Student: The target is a cupin type-2 domain-containing protein from unclassified Nitrospirota.

Target sequence: MISFRDDRPNVHLVYDAPGIRAALFCLKAGQVVEPHVAPMNVLMTVVRGHGWILMGEDGELPVEAGSLVACRPDEPHGMRAPKDTDLVVLAVISAAPHPAH

Starting minibinder: MIRLFKLEKDYYFKTFRYEDDGVSYAFYELVDGKPYILRFQIEDEDGDIYEFEVNFKKLTLKVYGLKTKEVVIINLE

Predicted structure:
């Protein structure tokens, strides 16, 4: 399932259930997923390579294989591969639980 | 605020508790200081708990629904 596109980051769903998804983000060297906000908890771990998790105005966080990064729904997040190597990130995405559960 | 959890140097029973909305636990197994297994639990909006296990050597993802007892194994490669 790891595969790359020349024109933009390649994204694959690898698990899809009603409240939870997992996707592979495959970035060729130099590619960027621009920071964005989503109404979901996002947990990211680096499967291959190294790079940065982008936090919008808060800058960027260096990450490597095995790093685990957690983002709340109101937190901007993106990704950048370095100019000389590819980056593969697994993202697990879920809606926040309701307090009454 | 985005949080980075650093890899621990110990390999076999290293754990840490991650407390954020919808994520309960995460821990690592390392071999020779390199990532081998990352396992964590995350809740969906209905409160159903899922356990994800990433094997960095085999490049597999195991998903286990704690309520349903269902297991899915996905090859990431």
């Amino acid at each position: 399932m790891i595969s790359f596109r020349d024109d933009r980051p390649n994204v694959h769903l690898v698990y899809d259930a009603p409240g939870i998804r997992a996707a592979l983000f495959c970035l060729k060297a130099g590619q960027v997923v621009e920071p964005h906000v989503a109404p979901m908890n996002v947990l990211m771990t680096v499967v291959r390579g190294h790079g940065w998790i982008l936090m919008g105005e808060d800058g960027e966080l260096p990450v490597e294989a095995g790093s685990l990064v957690a983002c709340r729904p109101d937190e901007p997040h993106g990704m950048r591969a370095p100019k000389d190597t590819d980056l593969v990130v697994l993202a697990v995405i879920s809606a926040a639980p309701h307090p009454a559960h | 605020m985005i949080r980075l959890f650093k890899l621990e140097k110990d390999y076999y029973f290293k754990t840490f508790r991650y407390e954020d909305d919808g994520v309960s636990y995460a821990f690592y197994e390392l071999v020779d200081g390199k990532p081998y297994i990352l396992r964590f639990q995350i809740e969906d909006e209905d409160g159903d708990i899922y356990e994800f296990e990433v094997n960095f050597k085999k490049l597999t993802l195991k998903v286990y629904g704690l309520k349903t007892k269902e297991v899915v194994i996905i090859n990431l490669e």

Tutor: Every structure and binding outcome we discuss is computed, not measured.

Student: Would L7N+P35W+L76D be a gain or a loss? Binder Leu7 grazes the target, Pro35 meets target Gly66, and Leu76 contacts target Leu24 and the backbone of Met1 and Ile2.

Tutor: A large predicted loss. Asp76 pairs with target Arg48, but the binder's tail loses its backbone hydrogen bonds, and Trp35 finds no steady partner. Losing that anchor may outweigh the salt bridge.

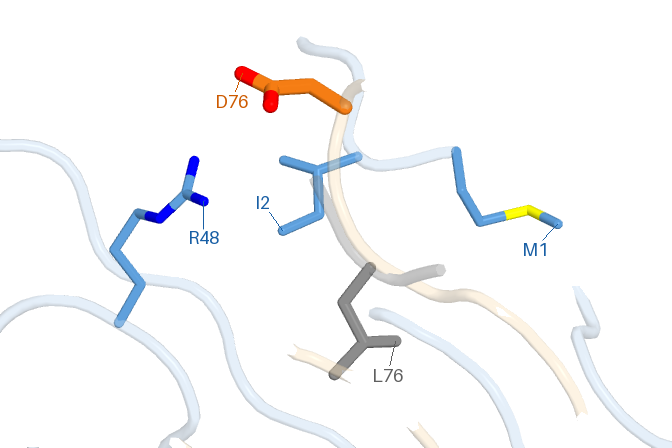
L76D near target Met1, Ile2 and Arg48, binders overlaid, with the old side chain gray, the new orange and target residues blue. In every panel, a dashed line is a polar contact in that particular model; only those that persist from model to model count as bonds in the text.

Student: Would I2F+F5V+E45Q bind better or worse than the parent? These loop residues touch target Met55, Cys71 and Glu75; Leu68; and Ala95, respectively.

Tutor: About the same, by prediction. Gln45 still meets target Ala95, while the binder's first few residues largely let go. That segment may have some freedom.

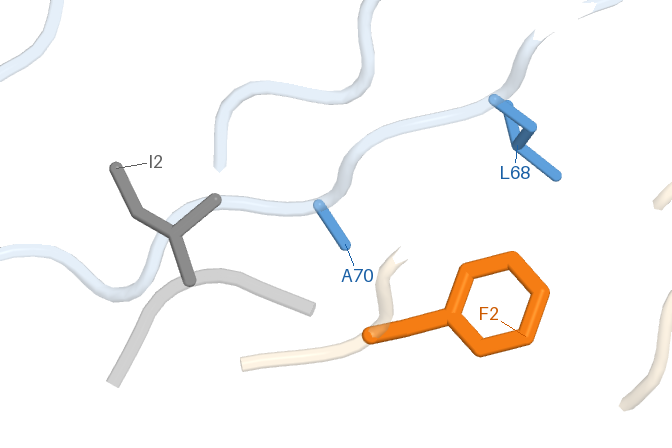
I2F near target Leu68 and Ala70, binders overlaid.

Student: Should Y18F+Y28L+L61M bind worse? Binder Tyr18 touches target Ala70, Tyr28 hydrogen-bonds to the target's backbone, and Leu61 meets target Leu90.

Tutor: No, it is predicted to be similar. Phe18 keeps its contact, Leu28 loses the hydrogen bonds, and Met61 adds target Ala22. Staying hydrophobic may suffice here.

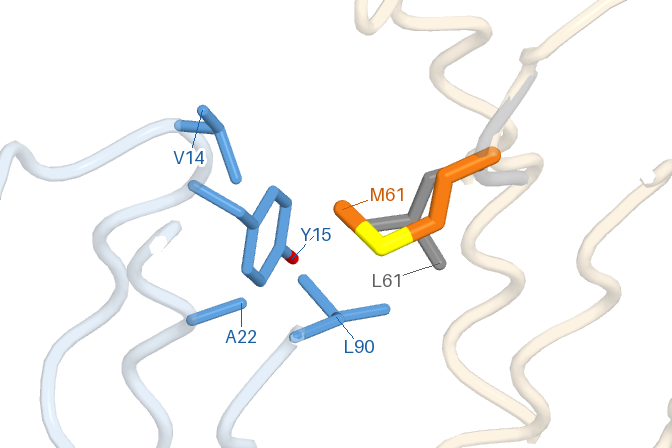
L61M near target Tyr15, Ala22 and Leu90.

Student: Does I2Y+D21Y+F56H make the binder less effective? Ile2 lies against target Met55, Asp21 has a backbone hydrogen bond to target Asn41, and Phe56 covers target Val47 and Gly66.

Tutor: No, it is modelled as equally effective. Tyr2 and His56 add hydrogen bonds to the target's backbone, while Tyr21 loses the Asn41 bond. New hydrogen bonds may merely replace ones to water.

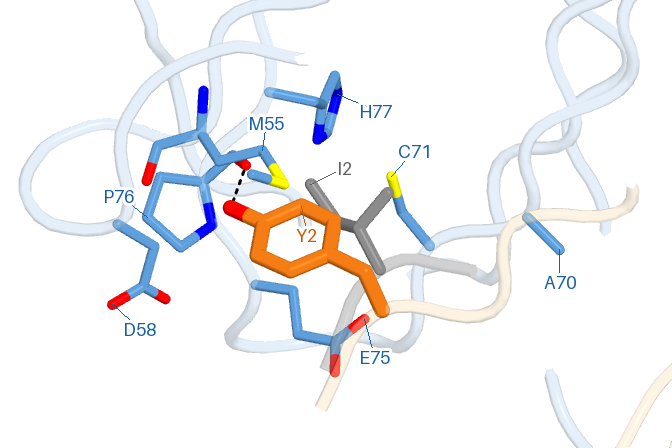
I2Y near target Met55, Glu75 and Pro76.

Student: Is binding gained or reduced with L4N+I42K+G47N? Binder Leu4 touches target Leu61, Ile42 touches target Val92 and Ser94, and Gly47 has no steady partner.

Tutor: Neither, the prediction says. Asn4 loses its contact and Asn47 makes none. Lys42 lies along target Ile20, Leu43 and Val92, its hydrocarbon stem perhaps substituting for isoleucine.

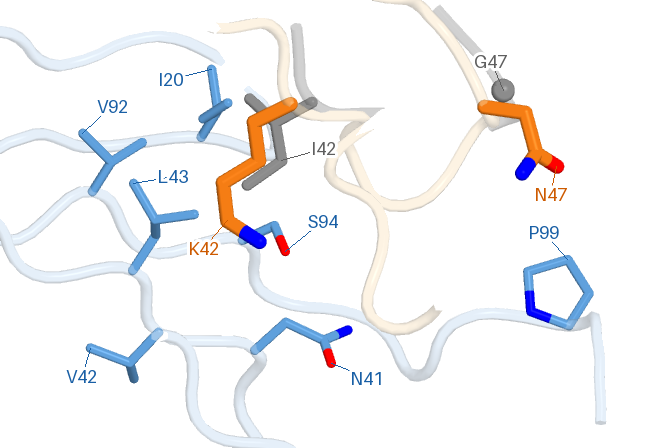
I42K and G47N, with target Ile20, Leu43 and Val92.

Student: I only want improvements. Does L4F+L38P+E43D qualify? Binder Leu4 meets target Leu61, Leu38 meets target Thr45 and Leu68, and Glu43's backbone bonds to target Ser94.

Tutor: It doesn't; predicted binding falls sharply, with no reliable docking. I suspect Pro38, since proline lacks the backbone hydrogen needed to pair within a strand.

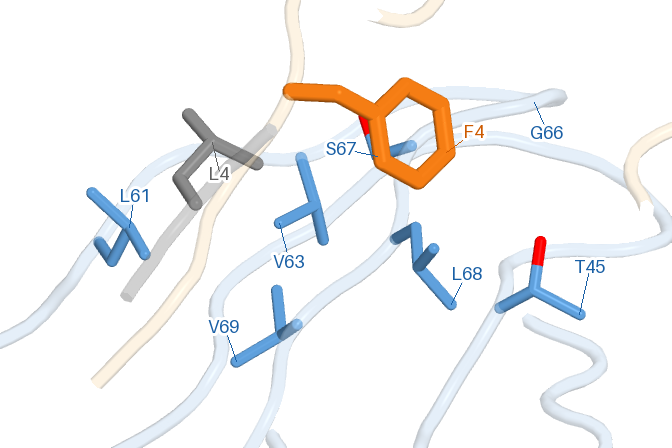
L4F laid onto the parent's pose, near target Leu61 and Leu68.

Student: Would D21M+V72T+N75D be a gain or a loss? Binder Asp21 bonds to target Asn41, Val72 touches target Tyr15, and Asn75 skims target Met1.

Tutor: Neither, as computed. Met21 spreads across target Asn41, Ala70, Cys71 and Arg72, and the other two keep their contacts. The added packing brings no clear benefit in this combination.

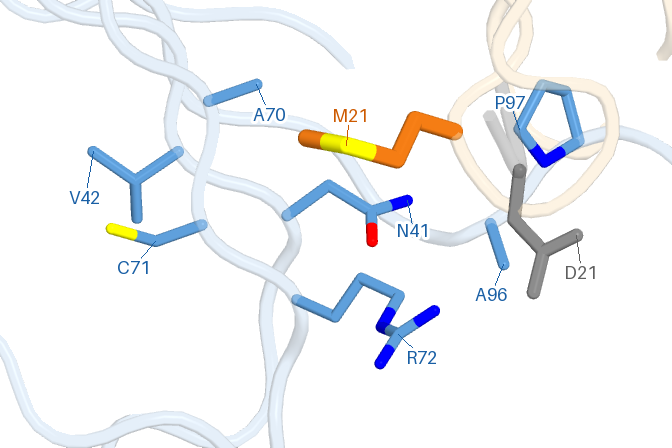
D21M near target Asn41, Ala70, Cys71 and Arg72.

Student: Would Y28R+F56L+I74P bind better or worse? Binder Tyr28 bonds to the target's backbone, Phe56 covers target Val47, and Ile74 touches target Val14 and Tyr15.

Tutor: Much worse, by prediction, and its placement is uncertain. Positions 28 and 56 tolerate other replacements, so another strand proline is a plausible culprit, though Arg28 or Leu56 could contribute.

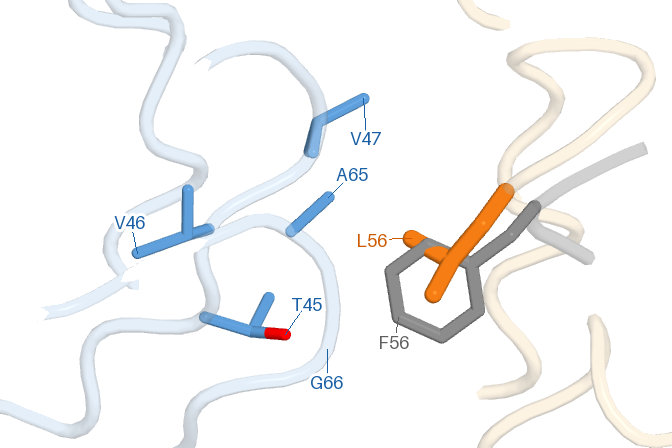
F56L near target Thr45, Val47 and Gly66.

Student: Should I2Y+A26F+E45V bind worse? Binder Ile2 contacts target Met55, Cys71 and Glu75, Ala26 brushes target Leu68, and Glu45 touches target Ala95.

Tutor: No, it is expected to match the parent. Tyr2 adds target Pro76, Phe26 reaches Leu68, and Val45 keeps Ala95. There seems to be room for bulk, without an evident reward.

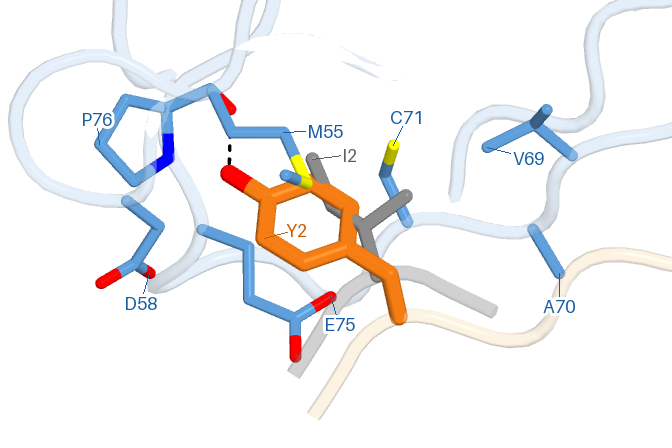
I2Y near target Met55, Cys71, Glu75 and Pro76.

Student: Does L7Q+D20N+L59N make it less effective? Binder Asp20 forms a salt bridge with target Arg72, while both leucines touch the target only lightly.

Tutor: No, predicted binding holds. Asn20 gives up the bridge and rests against target Ala70, while Gln7 and Asn59 contribute little. That charge pair appears dispensable.

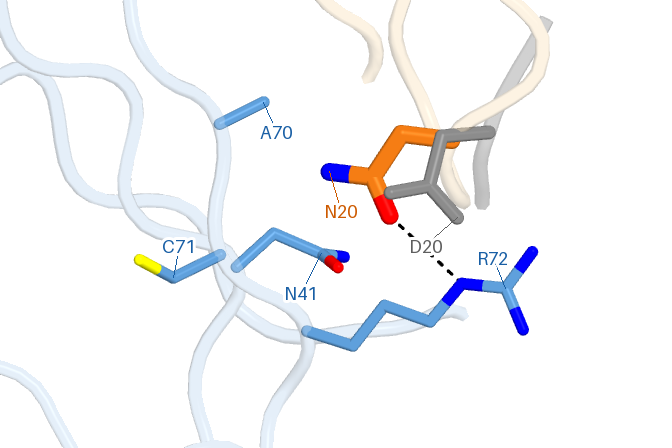
D20N near target Ala70 and Arg72.

Student: Is binding gained or reduced with E45D+L59V+L76R? Binder Glu45 touches target Ala95, Leu59 grazes target Val47 and Arg48, and Leu76 meets target Leu24.

Tutor: Greatly reduced in the prediction, with no dependable complex. Arg76 may put a charge against hydrophobic surface, near the target's positive Arg48, but nothing isolates its effect.

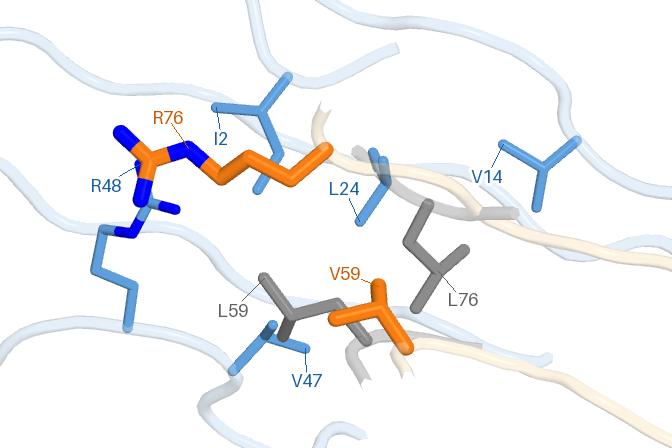
L76R and L59V laid onto the parent's pose, near target Leu24, Val47 and Arg48.

Student: Does G22T+V23L+G47L qualify as an improvement? Binder Gly22 skims target Asn41 and Pro97, Val23 touches target Leu43, and Gly47 makes no lasting contact.

Tutor: It doesn't; predicted binding drops steeply and the arrangement is unresolved. Glycine permits tight backbone bends, so the binder's fold may suffer, although position 47 accepts asparagine. Crowding at 23 is also possible.

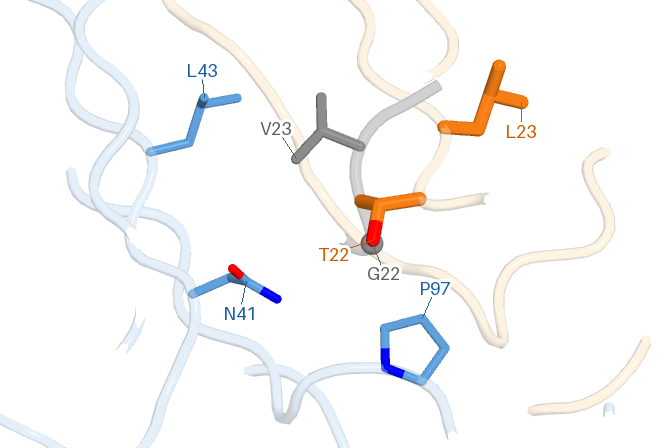
V23L and G22T laid onto the parent's pose, near target Asn41, Leu43 and Pro97.

Student: Would I2K+V63Y+L76M be a gain or a loss? Binder Ile2 meets target Met55, Cys71 and Glu75, Val63 meets target Tyr15, and Leu76 meets target Leu24.

Tutor: A large computed loss. Lys2 pairs with target Asp58, Tyr63 keeps Tyr15, and Met76 adds Leu90. Binder residues 38, 43 and 44 lose contacts, perhaps because bulkier side chains shift the sheet, but the contacts give no clear explanation.

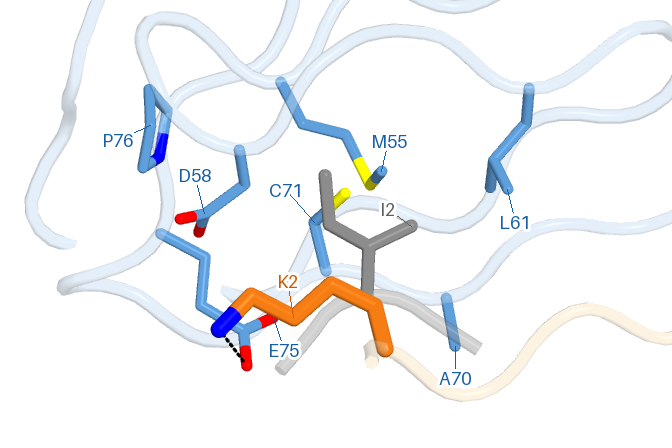
I2K near target Met55, Asp58 and Glu75.

Student: Would L61D+V63A+E77A bind better or worse? Binder Leu61 touches target Leu90, Val63 touches target Tyr15, and Glu77 pairs backbones with target Met1.

Tutor: Far worse, as modelled, with no trustworthy binding position. Methionine is tolerated at 61, but aspartate would probably bury a charge, and Ala63 may leave a gap.

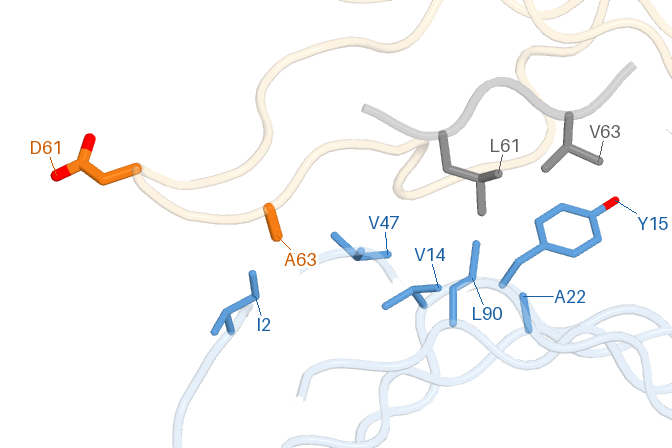
L61D and V63A laid onto the parent's pose, near target Tyr15 and Leu90.

Student: Should R17E+Y18M+D21M bind worse? Binder Arg17 has no steady partner, Tyr18 touches target Ala70, and Asp21 bonds to target Asn41.

Tutor: No, it is predicted to bind better and becomes the parent. Met18 keeps target Ala70, Met21 covers Asn41, Ala70 and Cys71, and Glu17 stays free. Flexible hydrophobic side chains may suit this patch together, but the earlier D21M mutant shows no gain, so Met21 cannot take sole credit.

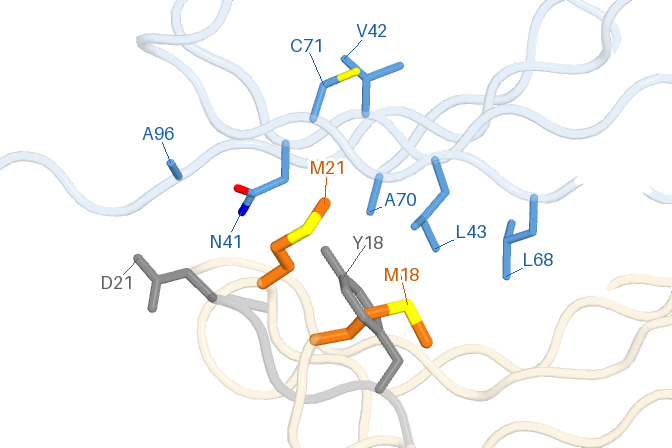
D21M and Y18M near target Asn41, Ala70 and Cys71.

Student: Does R3E+M21R+I74L make this parent less effective? Binder Arg3 pairs backbones with target Ala70, close to Arg72. Met21 also touches Ala70, and Ile74 contacts target Val14 and Tyr15.

Tutor: Yes, less effective by prediction. Glu3 loses the backbone bond and Leu74 loses Tyr15. Arg21 pairs with target Glu75 but sits near positive Arg72, so repulsion may add to those losses.

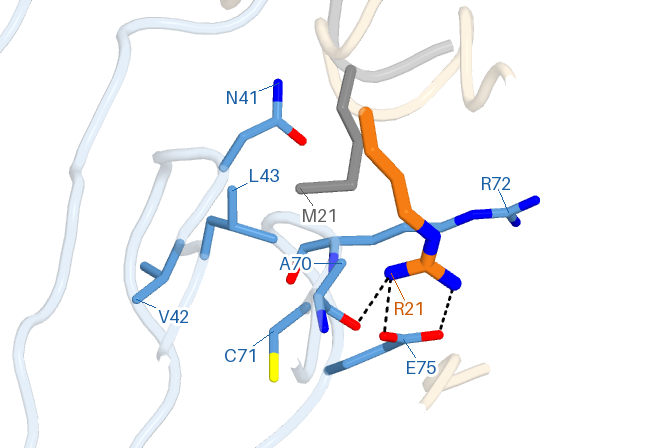
M21R near target Asn41, Arg72 and Glu75.

Student: Is binding gained or reduced with R3L+D20K+I42V? Binder Arg3 bonds to target Ala70, Asp20 pairs with target Arg72, and Ile42 touches target Ile20.

Tutor: Reduced, the prediction says. Val42 keeps its contact, but Leu3 moves to target Leu61 as the binder's first residues rearrange, and Lys20 has no partner. Since neutral Asn20 is tolerated, a positive charge near Arg72 may matter more than the missing bridge.

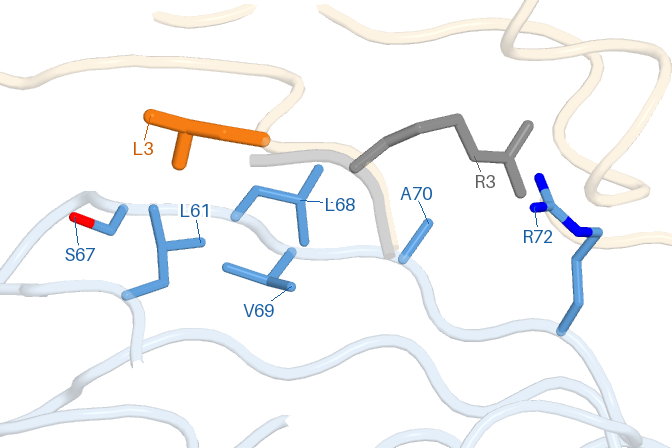
R3L near target Leu61, Ala70 and Arg72.

Student: Does F5V+Y11K+F13Y qualify as an improvement? Binder Phe5 lies against target Leu68 and pairs with its backbone. Tyr11 and Phe13 make no steady contact.

Tutor: It qualifies; predicted binding rises, and all three replacements stay. Val5 keeps both interactions, while Lys11 and Tyr13 remain off the target. The contacts don't explain the gain, and the earlier F5V mutant only matches its parent.

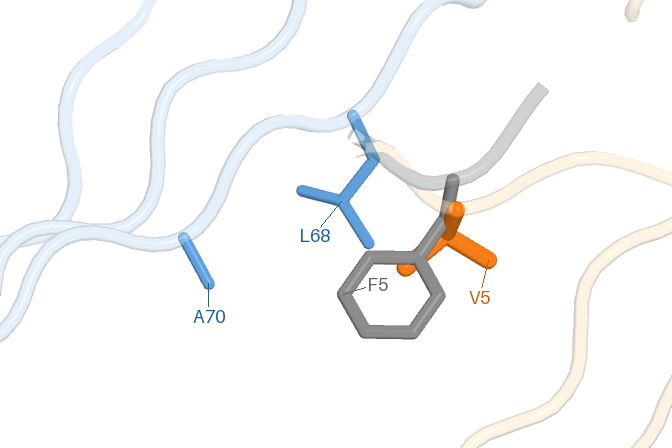
F5V near target Leu68 and Ala70.

Student: Which design is best overall, and what does this target want?

Tutor: The one carrying F5V+Y11K+F13Y+R17E+Y18M+D21M, with a confidently modelled interface and far better predicted binding than the start.

Final sequence: MIRLVKLEKDKYYKTFEMEDMGVSYAFYELVDGKPYILRFQIEDEDGDIYEFEVNFKKLTLKVYGLKTKEVVIINLE

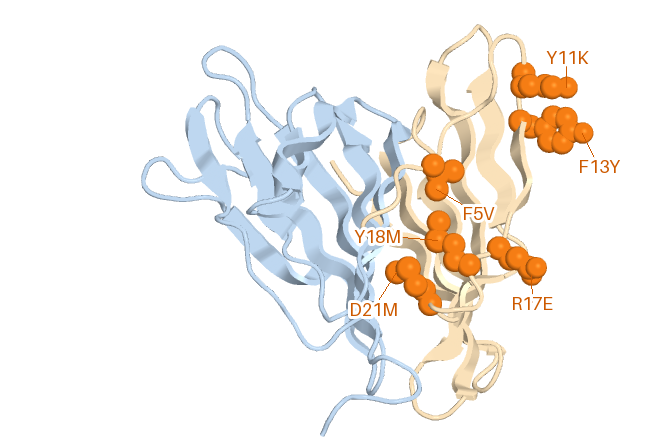
The final complex, target pale blue and binder pale orange, with side chains that differ from the start as orange spheres.

Tutor: The predictions favor a broad hydrophobic face with backbone pairing at both ends, though grouped replacements leave individual roles uncertain. Binder Leu38, Phe40 and Phe52 cover target Leu68, Leu43, Val92 and Ile20. Position 61 suits leucine or methionine against target Leu90, Val63 and Ile74 meet target Tyr15, and Leu76 meets target Leu24.

The best models keep binder Arg3 and Val5 paired with the backbone of target Ala70 and Leu68, and binder residues 76 and 77 with the target's first two residues. They favor methionines at 18 and 21 over target Ala70, and an acidic or neutral residue at 20.

The predictions argue against strand prolines, charges at 61 or 76, resizing Val63, enlarging Gly22 and Val23 together, and new positive charges near target Arg72. Extra salt bridges or bulk bring no dependable predicted gain.